A valine in a target loop, touched by every CDR of the starting nanobody, is the most distinctive residue of this site on a cupin domain-containing protein from Bacteroides fragilis. All structures, and every gain, loss or tie reported here, are computed estimates rather than measurements.

Target: MHNIIRELSEITAMPTVHGIGLKRVLLYSNETVSAITQIAVTQLRSGESVEMHIHKTMDEHYIFLEGEAIMFLNDEKHICKNGTYILVCSGTEHSLEALTDIKFITIGVAY

Starting nanobody: QVQLQESGGGLVQAGGSLRLSCAASGRTSSIVLWGWFRKAPGKEREFVAAIILSDKKIYYADSVKGRFAFSRDNAKNTVYLQMNSLKPEDTAVYYCVAVIDDGHDDDGGYEIYYWGQGTQVTVSS

Computed backbone of the complex, before any changes:
């Protein structure tokens, strides 16, 4: 294992697997021996949304950096803004709707 | 698991063309993103082009748009990258990548990235 140093500004954005938004991957699962599946910074434009979905084998950590969004956790509606942290536990249905342009970090951790 | 087998790299003069191929085997029905990245010396891996299977749209990095063409042959489980109007700055190791949603019997999982061994593309002036 080697130390990794990366500059977010030098990472080329790629599409997300949902087809909505752009992400910059800071750490891929094969670059660590820990249970982290990915660390990425994702951007959505105002009005974009990620449809309801579920992960049964990992937790997701969301750290919101810019803008405002609504996250649904199962039936619960939560406002996300600069500094909001959300742990989406495995088995939780969740969706995300951008109210403004937003930027957030995601960290996936498998169990 | 998915195995990726790349081919088509080589040395070409500026303005020339190359076609890269990547054949997949294994659990190919679980692929959610399939495409190409490249790594030049001193730079991070750079997204080049991919298909997103949920919307079936093909996405390109701005640096290659209009010059590179991505295609897929479902019967052969193969994707291609036709690289035209090649420039010296396109010199890199090109990697095929497949992203799998690794759910088990109950729906849902996390993204696993499978990378090919890479193929060298060198564009001389």
């Amino acid at each position: 294992m080697h130390n990794i140093i990366r500059e977010l500004s030098e990472i080329t954005a790629m599409p997300t697997v949902h087809g909505i938004g752009l992400k910059r991957v800071l750490l891929y699962s094969n670059e660590t021996v820990s249970a982290i599946t990915q660390i990425a910074v994702t951007q959505l434009r105002s009005g974009e949304s990620v449809e309801m979905h579920i992960h049964k084998t990992m937790d997701e950590h969301y750290i919101f950096l810019e803008g405002e969004a609504i996250m649904f956790l199962n039936d619960e509606k939560h406002i996300c803004k600069n500094g909001t942290y959300i742990l989406v536990c495995s088995g939780t249905e969740h969706s995300l709707e951008a109210l403004t342009d937003i930027k957030f970090i995601t960290i996936g951790v498998a169990y | 698991q998915v195995q990726l087998q790349e081919s088509g790299g080589g040395l070409v003069q500026a303005g020339g063309s190359l076609r890269l191929s990547c054949a997949a085997s294994g659990r190919t029905s679980s692929i959610v993103l399939w495409g190409w990245f490249r790594k030049a010396p001193g730079k991070e891996r750079e997204f080049v082009a991919a298909i997103i299977l949920s919307d079936k749209k093909i996405y390109y990095a701005d640096s290659v748009k209009g010059r590179f063409a991505f295609s897929r042959d479902n019967a052969k489980n193969t994707v291609y990258l036709q690289m035209n109007s090649l420039k010296p700055e396109d010199t890199a190791v090109y990697y095929c990548v497949a992203v799998i949603d690794d759910g088990h019997d109950d729906d849902g999982g996390y993204e696993i990235y499978y990378w090919g061994q890479g193929t060298q593309v060198t564009v001389s002036s």

Numbering is sequential along each chain, not by an antibody scheme. That valine is target Val17. The nanobody's framework meets target Arg6, Thr12, Met14, Pro15 and Tyr28, while CDR3 reaches target Lys23, Gln38 and the His55 loop. All changes are made in the binder.

## Trial 1: Y59F, V99L

Y59F in CDR2 with V99L in CDR3 is far inferior to the starting design by the score. Tyr59 packs on target Pro15 and hydrogen-bonds to the Gly19 backbone, whereas Phe59, lacking the hydroxyl, keeps no steady contact. Leu99 packs on target Val17, but the pose shifts and CDR1 loses that residue, possibly through crowding.

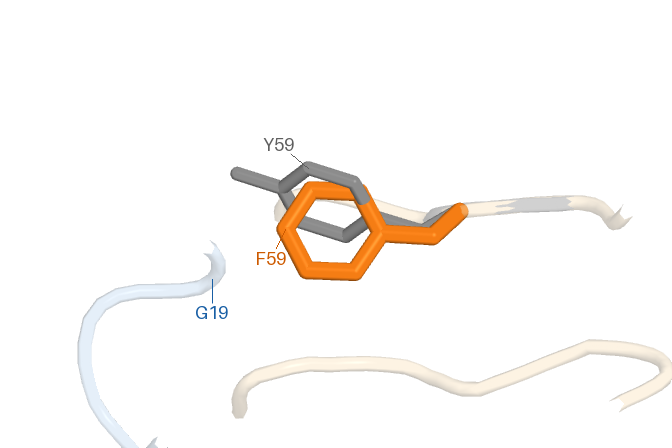
Y59F near target Gly19, with the old binder laid onto the new pose, the old side chain gray, the new one orange and target residues blue. Here and below, any dashes link polar atoms that lie close in one sampled model; the text follows the consensus of the predictions, so the two can differ.

## Trial 2: I52V, G108Y

I52V in CDR2 and G108Y in CDR3 prove superior by the score and give the new running best. Val52 retains isoleucine's packing on target Pro15 and Val17. Gly108 only grazes the target, while Tyr108 lies against target His18 and His53 and forms a backbone-to-backbone hydrogen bond with Ile54. The added ring is the likelier cause, although neither change is tested alone.

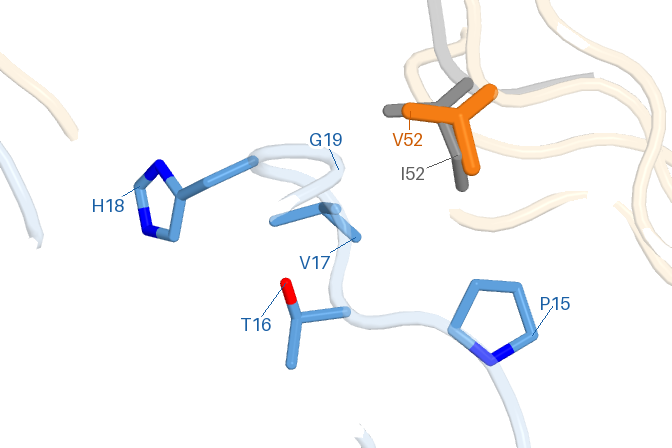
I52V beside the target loop from Pro15 to Gly19.

## Trial 3: V32A, S54I, I112V

V32A, S54I and I112V together tie with the running best and are not kept. In CDR1, Ala32 still packs on target Val17. In CDR2, Ser54's hydrogen bond to the Val17 backbone gives way to Ile54 packing on target His18, perhaps an even exchange. CDR3 position 112 has no steady contact either way.

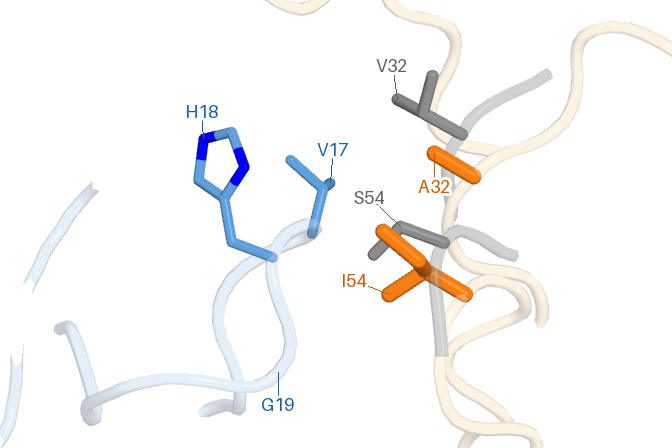
S54I and V32A near target Val17, His18 and Gly19.

## Trial 4: D55P, D105N

With D55P in CDR2 and D105N in CDR3, the design is inferior by the score. Position 55 remains marginal to the interface, but neighboring Ser54 loses its bond to the target Val17 backbone, perhaps because proline constrains the loop. Neutral Asn105 also forfeits Asp105's salt bridge with target Lys56.

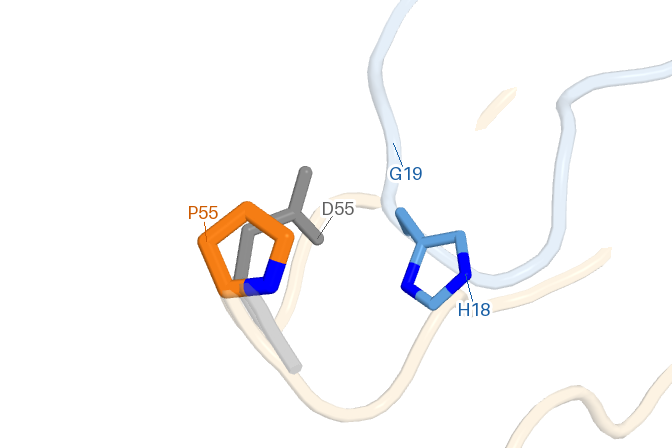
D55P near target His18 and Gly19.

## Trial 5: V99Y, D107G

The CDR3 pair V99Y and D107G is far inferior to the running best. Tyr99 packs on target Val17, which valine only brushes, but Gly107 gives up Asp107's packing on target Ile54 and Lys56 and its salt bridge with the latter. The pose moves, and binder Tyr108 loses target His53 and Ile54. Bulk at 99 or flexibility at 107 could be responsible.

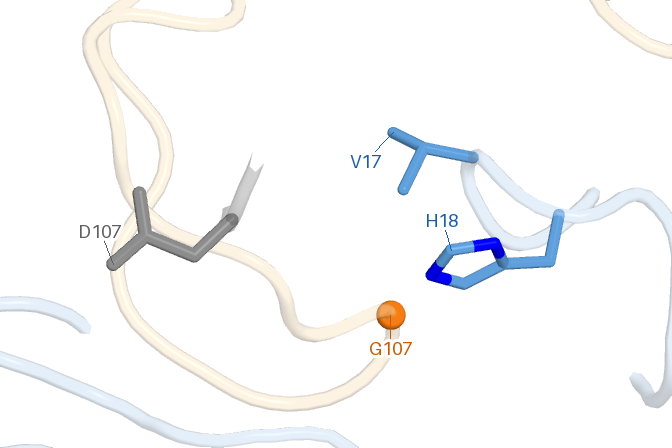
D107G with target Val17 and His18, the old binder laid onto the new pose.

## Trial 6: Y59M, D107E

Y59M with D107E leaves the score about level, and the running best stays. Met59 cannot bond to the target Gly19 backbone, but packs on Leu22 as well as Pro15. Glu107 still rests on target Lys56, without the salt bridge. Tyr59's hydrogen bond thus appears dispensable here, perhaps offset by nonpolar packing.

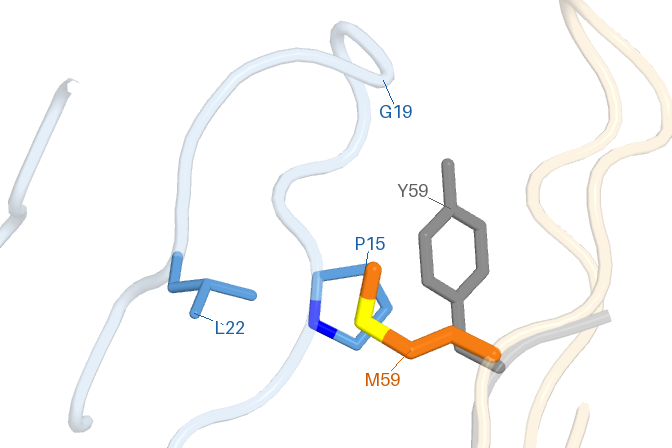
Y59M among target Pro15, Gly19 and Leu22.

## Trial 7: Y59P, D107Y, Y108E

Combining Y59P, D107Y and Y108E is far inferior by the score. No reliable pose emerges, so new contacts cannot be read. The changes remove the rings that cover target Pro15, His18 and His53, along with the acid paired with target Lys56.

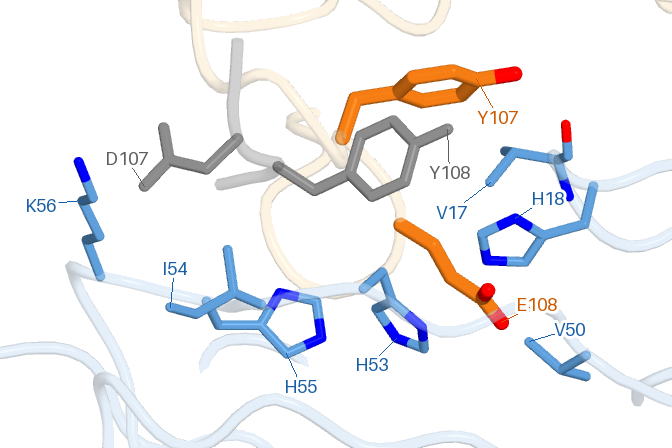
Y108E and D107Y laid onto the earlier design's pose, near target His18 and His53 to Lys56.

## Trial 8: W34M, D101L, D102E

W34M in CDR1, with D101L and D102E in CDR3, is superior by the score and becomes the running best. None of the old residues has a steady target contact, and of the new ones only Leu101 grazes Val17. Elsewhere, framework Phe47 gains target Ala13, and Asp107 bonds to the target Lys56 backbone. The contacts explain little, so the benefit may be indirect.

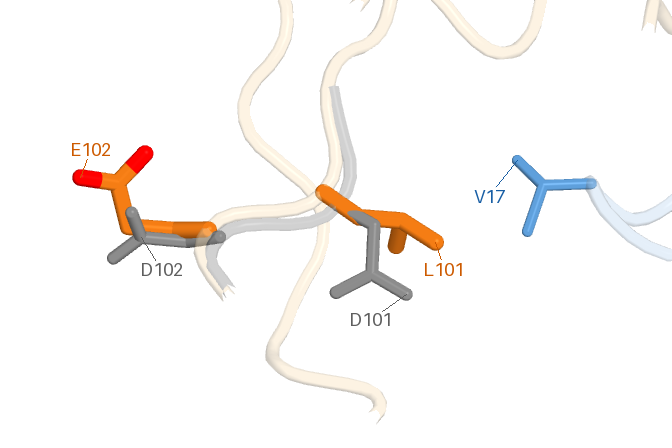
D101L and D102E with target Val17.

## Trial 9: Y59F, V99S

Paired with V99S, Y59F is inferior to the running best. Phe59 packs on target Pro15 and Leu22 but lacks the Gly19 bond, and binder Phe47 loses target Ala13. Ser99, like valine, hardly reaches target Val17. Since Met59 makes the same trade in a level design, the missing hydroxyl is an incomplete explanation.

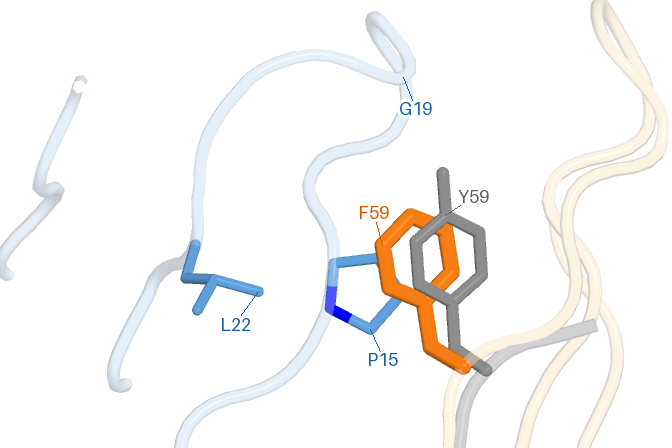
Y59F beside target Pro15, Gly19 and Leu22.

## Trial 10: D55E, Y59Q, Y113K

By the score, D55E, Y59Q and Y113K together are far inferior. The pose is too uncertain to assign contacts. Beforehand, Tyr59 covers target Pro15, and CDR3's Tyr113 packs on target Met14 and Tyr28. Lysine may suit that patch poorly, especially with positive target Lys23 nearby.

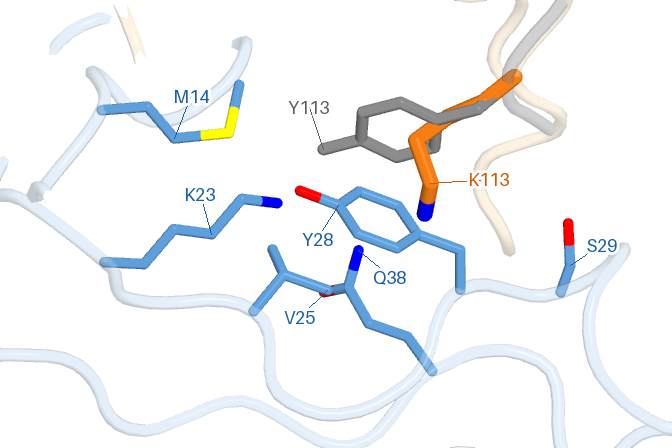
Y113K laid onto the earlier design's pose, near target Met14, Lys23, Tyr28 and Gln38.

## Trial 11: V32I, Y108W, E111D

The variant carrying V32I, Y108W and E111D is inferior by the score. Ile32 still packs on target Val17. Trp108 keeps target His18, His53 and the Ile54 bond, exchanging His55 for Val50 and Glu51. In CDR3, the shorter Asp111 retains the salt bridge to target Lys23 but loses the hydrogen bond to Gln38. Binder Tyr59 and Tyr113 also lose contacts, suggesting a poorer overall fit.

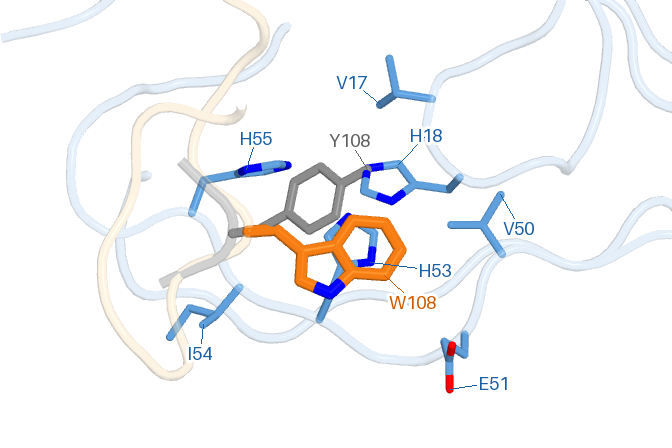
Y108W among target His18, Val50, Glu51 and His53 to His55.

## Trial 12: D55N, D106R

D55N and D106R yield a design that is superior by the score and takes over as the running best. Asn55 hydrogen-bonds to the target Gly19 backbone, which aspartate only approaches, plausibly because an amide can donate. In CDR3, Arg106 replaces Asp106's salt bridge to target Lys56 with one to Glu93 and adds a backbone bond with target Ile54. Binder Glu102 and Tyr110 also gain target Thr57.

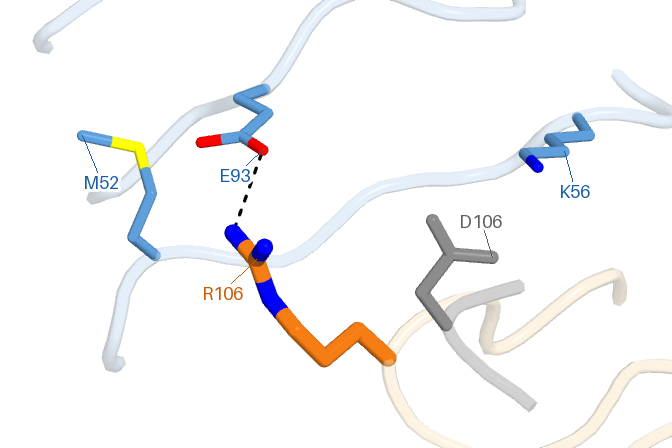
D106R with target Met52, Lys56 and Glu93.

## Trial 13: Y59S, Y108G

Y59S plus Y108G is far inferior to the running best. Ser59 touches target Pro15 but makes no bond to Gly19. Gly108 surrenders the packing on target His18 and His53 and the Ile54 backbone bond, which suggests that the ring helps seat CDR3. Binder Asn55 and Glu102 lose their hydrogen bonds too.

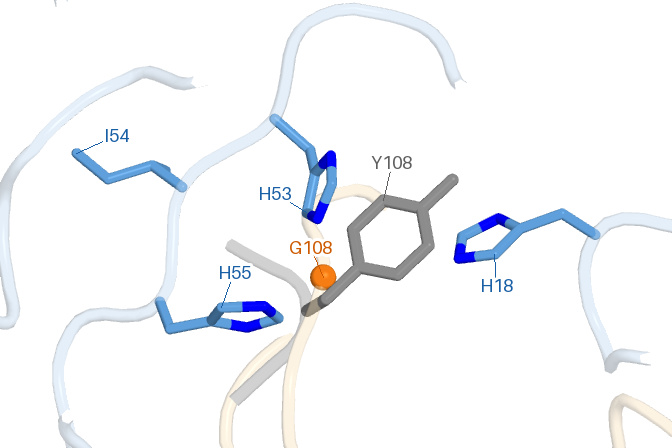
Y108G near target His18 and His53 to His55.

## Trial 14: D107S, Y108H, Y113L

The CDR3 changes D107S, Y108H and Y113L leave the design far inferior by the score. Ser107 lets go of target Lys56. His108 packs on target Ile54 and His55 instead of His18 and His53, without the backbone bond. Leu113 keeps target Tyr28 but loses Met14 and tyrosine's hydrogen bonds to Lys23 and Gln38. The smaller side chains may not span these sites.

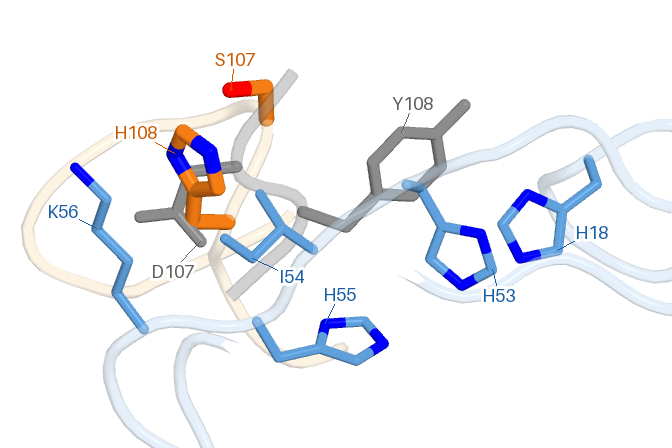
Y108H and D107S near target His18 and His53 to Lys56.

## Trial 15: Y59I, R106H, D107W

A far inferior design results from Y59I, R106H and D107W. Ile59 keeps target Pro15 without the Gly19 bond. Neither His106 nor Trp107 holds a steady contact, so the links from these positions to target Ile54, Lys56 and Glu93 vanish. This surface appears to favor charged partners over added rings.

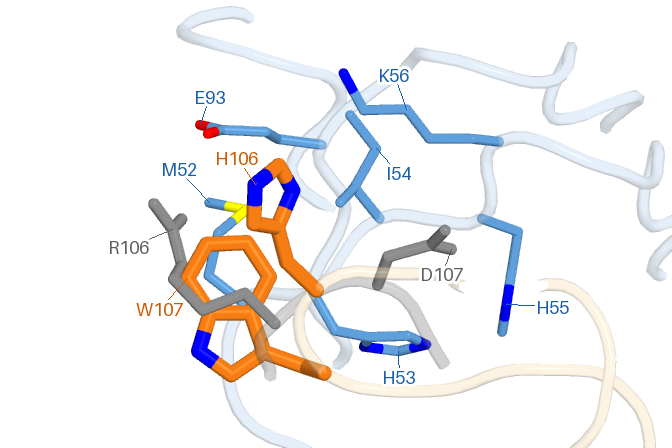
D107W and R106H near target Met52 to Lys56 and Glu93.

## Trial 16: L101P, Y113I

L101P with Y113I is far inferior by the score. Pro101 loses leucine's faint touch on target Val17, and Ile113 retains target Tyr28 but not Met14, Lys23 or Gln38. Binder Arg106 also parts from target Ile54 and Glu93, possibly because proline reshapes CDR3.

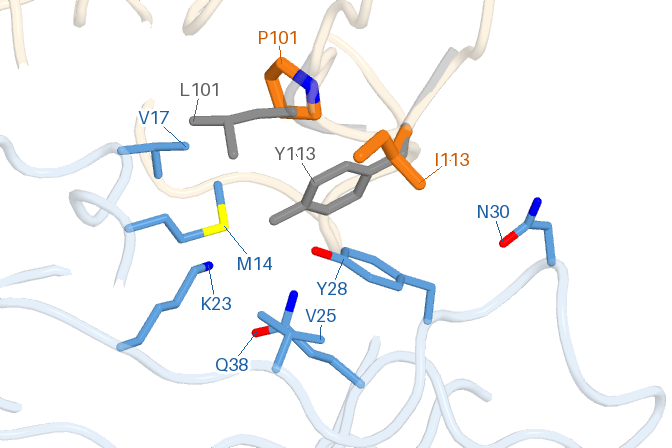
Y113I and L101P with target Met14, Val17, Lys23, Tyr28 and Gln38.

## What the predictions favor

The overall best is the trial 12 design, carrying W34M, I52V, D55N, D101L, D102E, D106R and G108Y. It is far superior to the start by the score, with a confidently predicted interface.

Final nanobody: QVQLQESGGGLVQAGGSLRLSCAASGRTSSIVLMGWFRKAPGKEREFVAAIVLSNKKIYYADSVKGRFAFSRDNAKNTVYLQMNSLKPEDTAVYYCVAVILEGHDRDYGYEIYYWGQGTQVTVSS

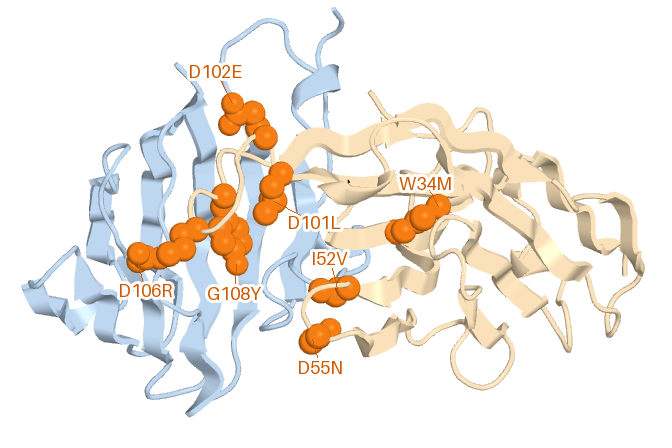
The final complex, with the target pale blue, the binder pale orange and side chains that differ from the start as orange spheres.

The predictions favor nonpolar cover for target Met14 to Val17, supplied by binder Val32, Leu33, Phe37, Phe47, Val52 and Tyr59, with hydrogen-bond donors at 55 and 59 facing the target Gly19 backbone. In CDR3 they favor tyrosine at 108 against target His18 and His53, and at 113, where it combines packing with hydrogen bonding. Binder Tyr110 and Trp115 stay in place throughout, packing on target Met58 and Tyr28 respectively. The preferred charges are binder Arg106 for target Glu93, an acid at 107 beside target Lys56, and Glu111 for target Lys23 and Gln38.

The patterns to avoid are replacing Tyr108 or Tyr113, removing the acid at 107, enlarging Val99 and placing proline at 55, 59 or 101. Each appears only in inferior designs, but always alongside other changes, so the individual effects remain inferences.